A protein surface built from helices poses a mixed chemical problem. Greasy side chains lie next to charged and polar ones, and a binder has to cover the first kind without stripping the second of water and offering nothing in return. The target here was such a helical protein, an HPt domain-containing protein from Nereida, and the binder was a nanobody of 113 residues. Every structure and outcome below was computed, with no binding experiment behind it.

The target sequence: MIDWAQVRALQSDVGDEIFDEVVKIFDIETRGLIGALEGSTTDAERSKIAHGIRGSAVNFGMSDVVEAAKQIEQQPENVAHVATLRQAYDSTIDVFLTNLGAKRLNQEFG

The starting nanobody: QVQLVESGGGLVQPGRSLRLSCAASGYDIEFRLMAWYRQAPGKQRELVASITFQEKQKYADSVKGRFTISRDNGKNTVYLQMNSLKPEDTAVYYCNVIGENYWGQGTQVTVSS

In silico complex, binder last:
Amino acid sequence: MIDWAQVRALQSDVGDEIFDEVVKIFDIETRGLIGALEGSTTDAERSKIAHGIRGSAVNFGMSDVVEAAKQIEQQPENVAHVATLRQAYDSTIDVFLTNLGAKRLNQEFG
Amino acid sequence: QVQLVESGGGLVQPGRSLRLSCAASGYDIEFRLMAWYRQAPGKQRELVASITFQEKQKYADSVKGRFTISRDNGKNTVYLQMNSLKPEDTAVYYCNVIGENYWGQGTQVTVSS
């Protein structure tokens, strides 16, 4: 589930000039953080990384990713939650990028 | 509880440099997209520069090549090095997490001859 009102707020905040690059950087970094979670060895490390992913995912309106990251923060010893987060992100980012492109085309002319 | 405190502003002549600092408390910036914004009187706040947790940087065209954003996660602080300052850089400068509403008082930068 994507909160497109939140996405529009983010786009307005950063401006159209840099928004596409911010999205690309968010995607690259989030994938890197998920990789770090998958390689993590302590509960404290997992909780901290998941907290970061949740914070960024909120700003991009990615409620399913937010919820999956919350599960890791609440139960960092349960490493199965990392796989859940990976699946939520892979699904959500695909939908996000597809619909962002469609919304751009529809916004060019009224 | 969350505070972002900007500092380092001042009155300088065109062509001079300033370094701004943004110290965060009550909030860990380690994995956040951080940014500097500015707002001139009567204008909307605009994004000036952003930096990712892996220190990848982006800049508004008006400041490219003159401004450098950096971060020190150990000090929970973000910086903006402003070189070759112009009168059009005059504004109150704010830092924030991109998309968040943790606005502080900002730091005034005034560039005048």

Residues are numbered sequentially along each chain, not by an antibody scheme. Each mutant carried one swap on the current lead, meaning the best design up to that point. At first this was the starting nanobody, which could not be placed on the target with confidence.

The first mutant, Thr52Asp, put an acid in the binder's CDR2 loop, replacing a threonine with no reliable contacts. The swap hardly moved predicted binding. The aspartate found no lasting partner on the target, and the starting design was retained.

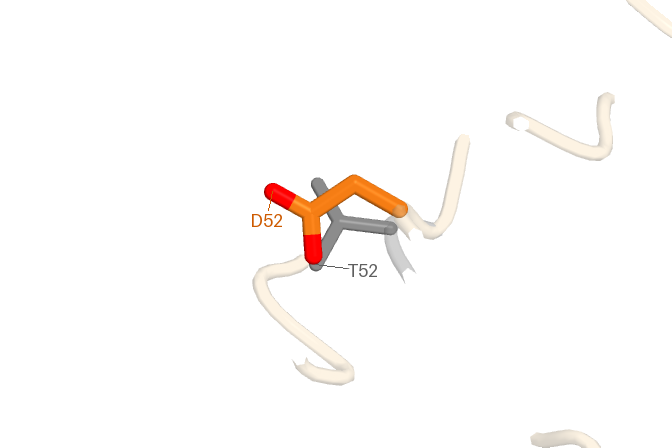
Thr52Asp is shown with the old binder laid onto the new pose, the old side chain gray and the new one orange, and no target residue (otherwise blue) near enough to draw. Dashes in these pictures mark polar contacts in a single prediction; the text goes by what most predictions agree on, which may be fewer bonds.

Thr52Lys tried the opposite charge in place of the same threonine. The resulting complex was likely looser than with the current lead. Its placement remained uncertain, so no contacts could explain the loss.

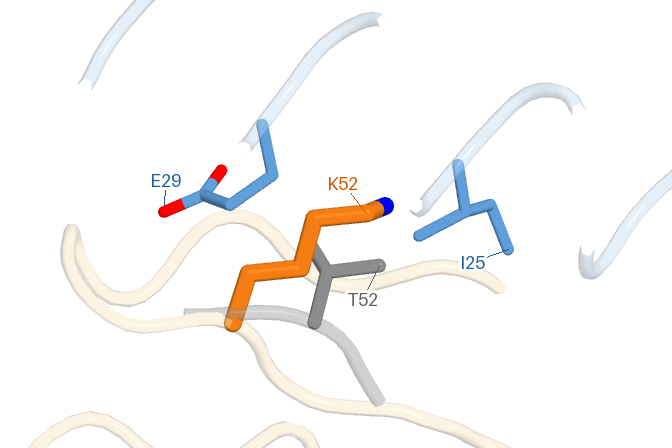
Thr52Lys is shown with target Ile25 and Glu29.

In CDR1, Leu33Ile shifted the branch point of a side chain whose partners were still unknown. Predicted binding was essentially unaffected by it. This mutant also lacked a dependable pose and was set aside.

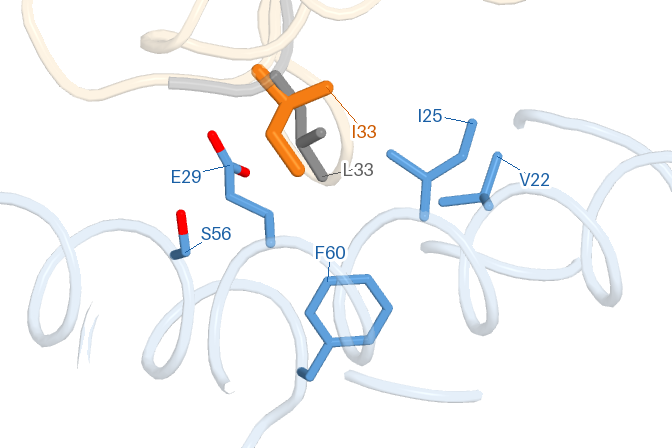
Leu33Ile appears with target Val22, Ile25, Glu29, Ser56 and Phe60.

Glu30Asp shortened a CDR1 acid that likewise had no assignable contacts. Against the current lead, it was predicted to leave the nanobody about as good a binder as before. The aspartate lay against target Lys48 and formed a salt bridge with it. Exposed ion pairs often barely repay the water they displace, which may be why this one brought no clear gain. Glu30 stayed.

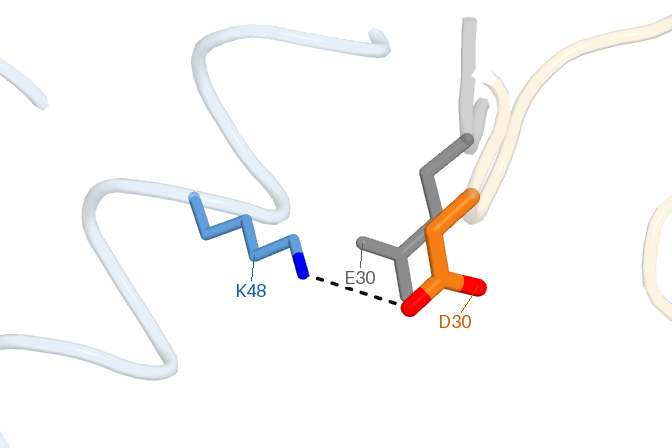
Glu30Asp is drawn beside target Lys48.

Thr52Leu exchanged the small, polar CDR2 threonine, still without known partners, for a larger hydrocarbon. Computed affinity turned out higher. The leucine rested on target Ile25 and Glu29, probably burying surface against the isoleucine and the nonpolar stem of the glutamate, a job for which aspartate and lysine were less suited. This mutant became the current lead.

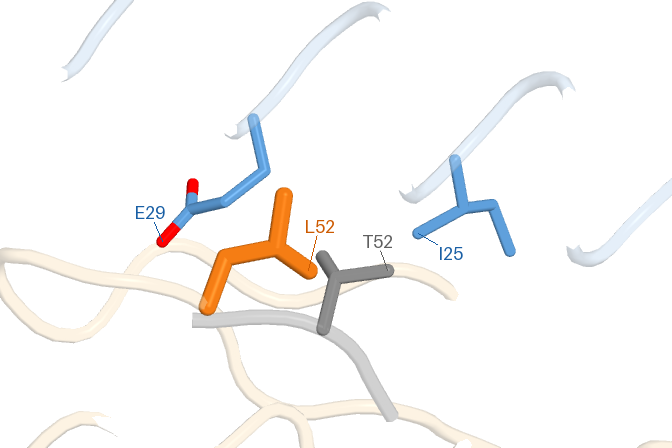
Thr52Leu is shown with target Ile25 and Glu29.

Leu52His then put a polar ring where that leucine met target Ile25 and Glu29. Computationally, the mutant bound far less favorably than the current lead. It no longer had a trustworthy pose, which supported the idea that this spot preferred an aliphatic side chain.

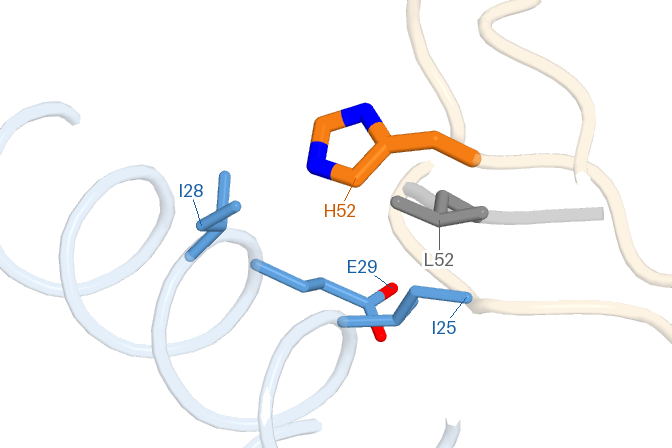
Leu52His appears with target Ile25, Ile28 and Glu29.

In CDR3, Gly99 only grazed target Leu10, Asn59 and Phe60, and Gly99Glu gave it an acidic side chain. The swap was worth a look because it severely impaired predicted binding. No reliable placement emerged. The loop may have needed glycine's small size or backbone freedom, and a charge would plausibly sit poorly near the target's leucine and phenylalanine.

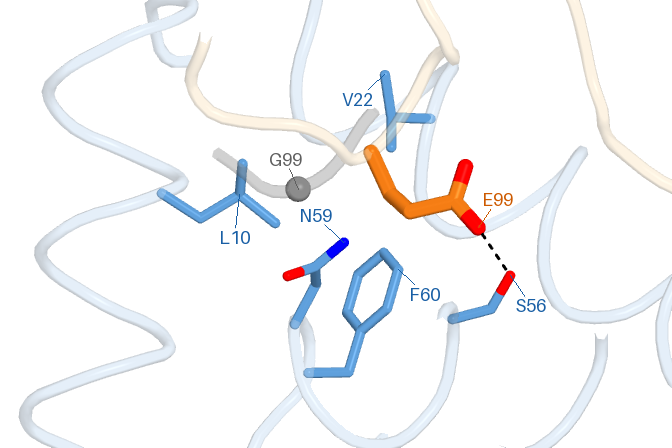
Gly99Glu is drawn among target Leu10, Val22, Ser56, Asn59 and Phe60.

Leu33His altered the binder's CDR1 leucine, which in the current lead touched target Phe26 and Glu29. The complex was likely much looser as a result. The pose became uncertain, perhaps because a rigid, polar ring fitted badly against that stretch of helix.

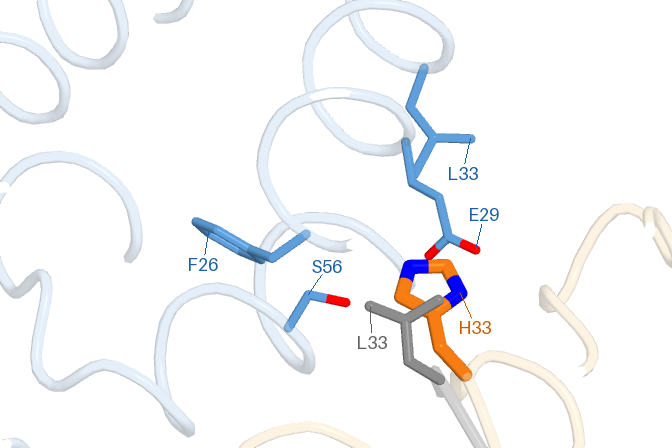
The binder's Leu33His is shown with the target's Phe26, Glu29, Leu33 and Ser56.

Next came Glu100Ile, which replaced a CDR3 glutamate lying against target Asn59 with a branched hydrocarbon. Modelled binding was greatly diminished by it, and the nanobody could no longer be positioned with confidence. Isoleucine cannot hydrogen-bond through its side chain, so it may have been a poor neighbor for the asparagine's amide.

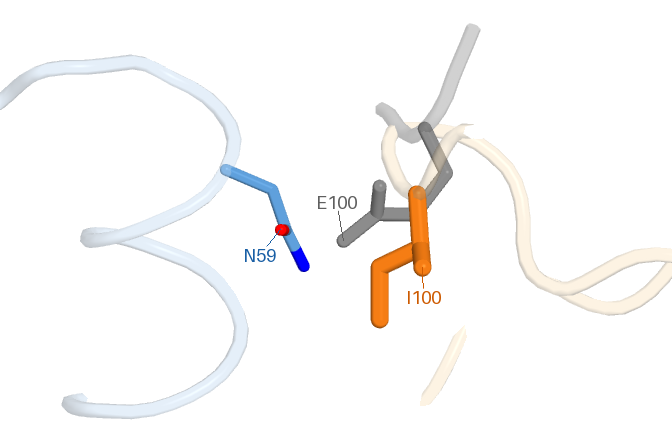
Glu100Ile appears beside target Asn59.

Glu30Thr removed the charge from a CDR1 residue that had no persistent contact with the target. Against the current lead, it was predicted to make a poorer binder. The threonine found no steady partner either, and the nanobody sat differently on the target. The contacts did not explain this loss.

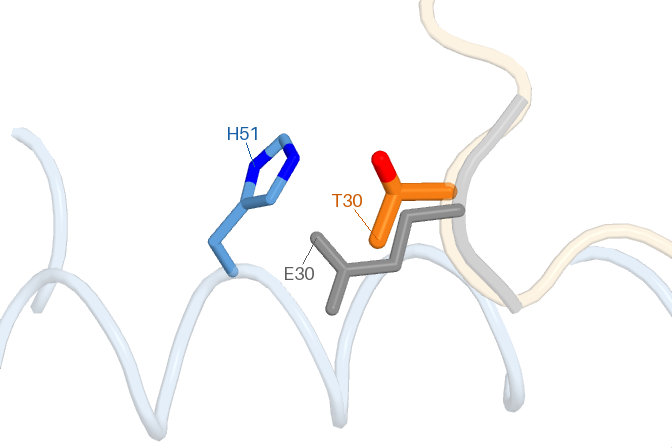
Glu30Thr is shown with target His51, the old binder laid onto the new pose.

Leu33Trp placed the largest side chain where the binder's leucine met target Phe26 and Glu29. Predicted affinity turned out lower, with no dependable pose. Crowding was a plausible cause, although size could not be the whole story, since the smaller histidine had cost more.

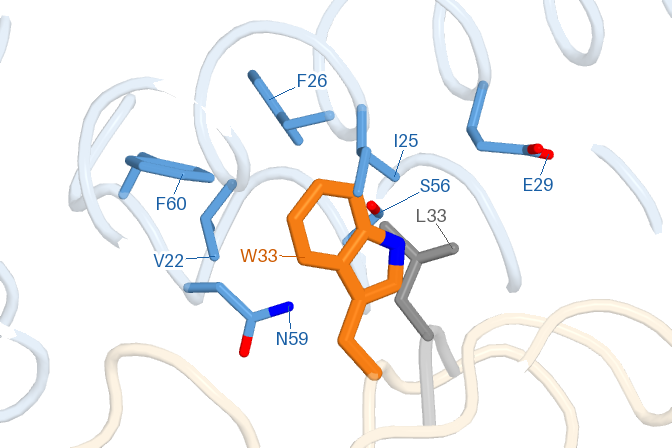
Leu33Trp is drawn among target residues including Ile25, Phe26, Glu29 and Phe60.

Phe53His changed a CDR2 residue that leaned on the target's Leu33 and hydrogen-bonded through its backbone to target Glu29. In the computation, this mutant bound much less favorably than the current lead, and its placement was unreliable. Histidine could in principle make the same backbone bond, so the likelier cause was the loss of the larger, greasier phenyl ring.

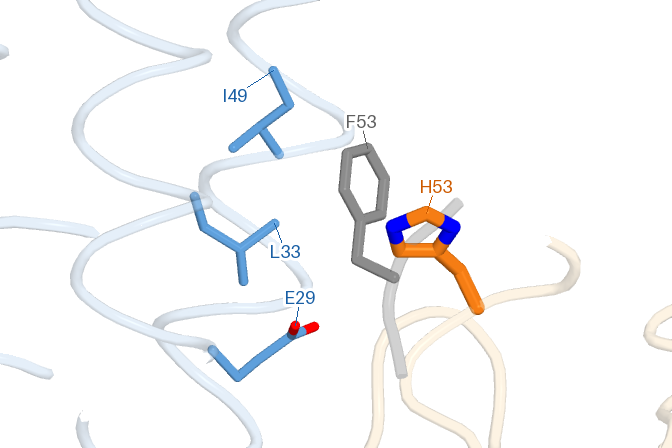
Phe53His is laid onto the earlier design's pose, with target Glu29, Leu33 and Ile49.

Asn101Met replaced a short CDR3 amide, which touched target Asp13, with a longer and more flexible nonpolar chain. This swap greatly improved predicted binding. The methionine kept the contact with Asp13 and also reached target Ala9 and Leu10, while the binder's framework Tyr37 came to rest on target Ile18. Covering hydrophobic surface beyond the reach of asparagine was the likely benefit. The mutant became the current lead, carrying both Leu52 and Met101.

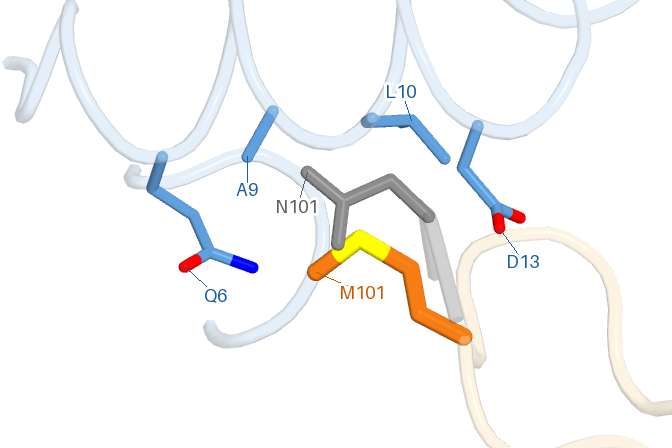
Asn101Met appears with target Gln6, Ala9, Leu10 and Asp13.

In this lead the binder's Leu33 lay against target Ile25 and Glu29, and Leu33Phe made it aromatic. The complex was likely far looser than with the current lead. The nanobody adopted a different pose, in which the phenylalanine touched target Leu10, Val22, Asn59 and Phe60 and made a backbone hydrogen bond to Asn59. Those contacts looked attractive in isolation, but accommodating the ring apparently meant giving up a better overall arrangement.

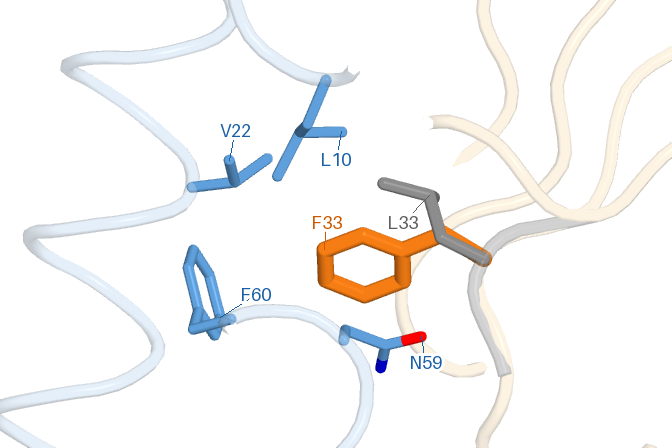
Leu33Phe is shown with target Leu10, Val22, Asn59 and Phe60, the old binder laid onto the new pose.

Glu100Ser shortened the CDR3 glutamate, which by now hydrogen-bonded to target Asn59 as well as resting against it. Computed binding was sharply diminished, and no convincing pose remained. Polarity alone seemed insufficient here, with serine perhaps lacking the necessary reach or charge.

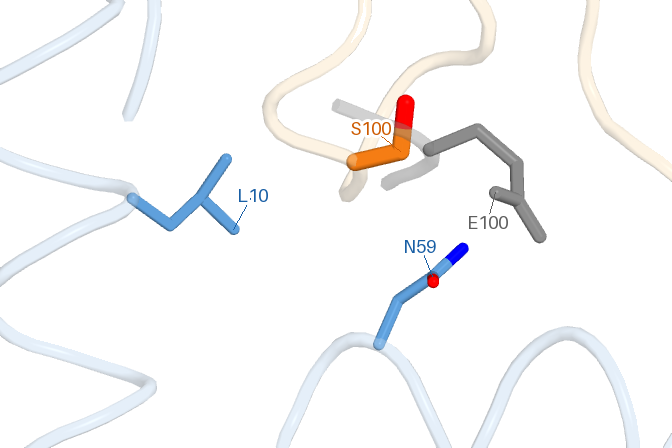
Glu100Ser is drawn with target Leu10 and Asn59.

Glu100Arg kept a long side chain at the same Asn59 contact but reversed its charge. Against the current lead, the swap was predicted to leave a far poorer binder. The pose changed, and the arginine held no stable contact with the target. Together with the isoleucine and serine mutants, this suggested that the position needed both length and a hydrogen-bond acceptor, as glutamate provided.

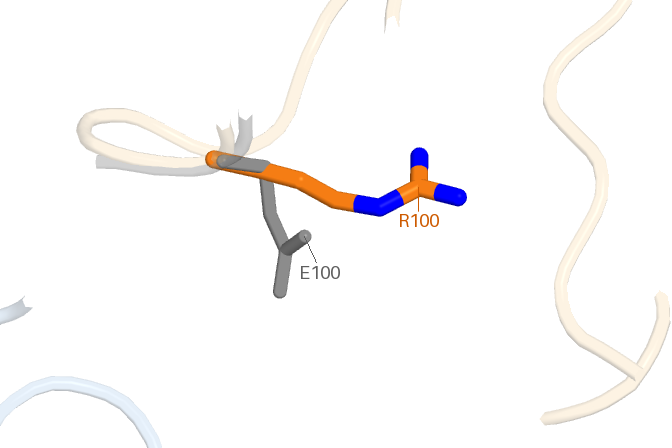
Glu100Arg is shown with the old binder laid onto the new pose and no target residue close enough to draw.

Leu33Ala cut the binder's leucine, still against target Ile25 and Glu29, back to a methyl group. Predicted affinity turned out higher. The alanine gave up Ile25 but stayed against Glu29 and formed a backbone hydrogen bond to it. In the binder's framework, Gln44 gained a contact with target Glu17, and Arg45 a hydrogen bond to the backbone of target Asp13. A smaller side chain probably let the nanobody settle closer, which would fit the neutral result with isoleucine and the losses with all the rings. Ala33 joined Leu52 and Met101 in the current lead.

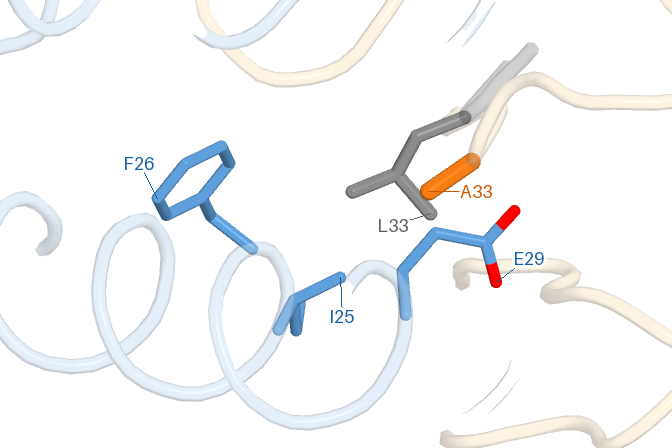
Leu33Ala appears with target Ile25, Phe26 and Glu29.

Gly99Arg added a long, basic side chain to the CDR3 glycine, whose backbone now hydrogen-bonded to target Asn59. Computationally, the mutant bound far less favorably than the current lead. Yet the arginine kept that bond, touched target Phe26, Ser56 and Phe60, and formed a salt bridge with target Glu29. Elsewhere, binder Arg32 lost target Gly52, binder Gln44 lost target Glu17, and binder Arg45 traded its bond to the target's Asp13 backbone for a contact with Ile18. As may have happened with glutamate, a bulky side chain here seemed to disturb the wider fit, and the glycine was kept.

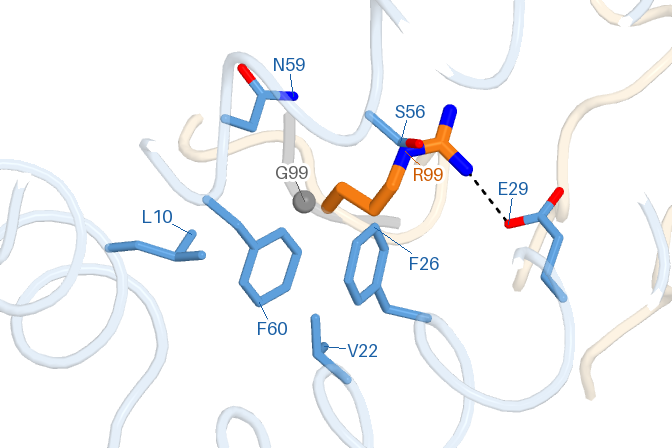
Gly99Arg is drawn among target residues including Phe26, Glu29, Ser56, Asn59 and Phe60.

The best design overall combined Leu33Ala, Thr52Leu and Asn101Met. It was predicted to bind far better than the starting nanobody, and its interface was modelled with confidence.

The final sequence: QVQLVESGGGLVQPGRSLRLSCAASGYDIEFRAMAWYRQAPGKQRELVASILFQEKQKYADSVKGRFTISRDNGKNTVYLQMNSLKPEDTAVYYCNVIGEMYWGQGTQVTVSS

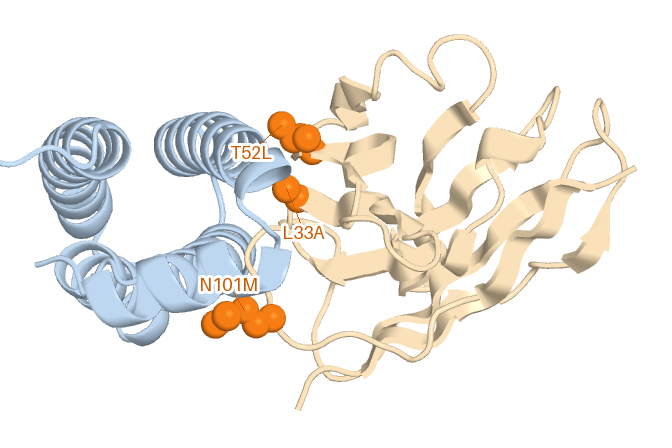
The whole final complex is shown with the target pale blue, the binder pale orange, and the side chains from Leu33Ala, Thr52Leu and Asn101Met as orange spheres.

What the predictions favored against this target was nonpolar contact at particular places. Binder position 52 did best with an aliphatic leucine over target Ile25, Ile28 and Glu29. Position 53 preferred phenylalanine to histidine against target Gly32, Leu33 and Ala36, and position 101 benefited from a methionine long enough to reach target Ala9 and Leu10. Other binder residues supported the modelled interface but were never varied: Phe31 on target Leu33, Lys48 and Ile49, Ile98 on target Val22, Ile25 and Phe26, Asp28 paired with target Lys48, and a framework patch along target Asp13, Glu17, Ile18 and Glu21.

The predictions also favored small residues where the binder's backbone made the hydrogen bonds, with alanine at 33 facing target Glu29 and glycine at 99 facing target Asn59, and they favored a glutamate at 100 to bond with that same asparagine. They argued against rings at 33, bulky charged side chains at 99, histidine or lysine at 52, histidine at 53, and giving up the acid at 100. New local contacts were a poor guide to predicted binding when they came at the expense of the rest of the interface.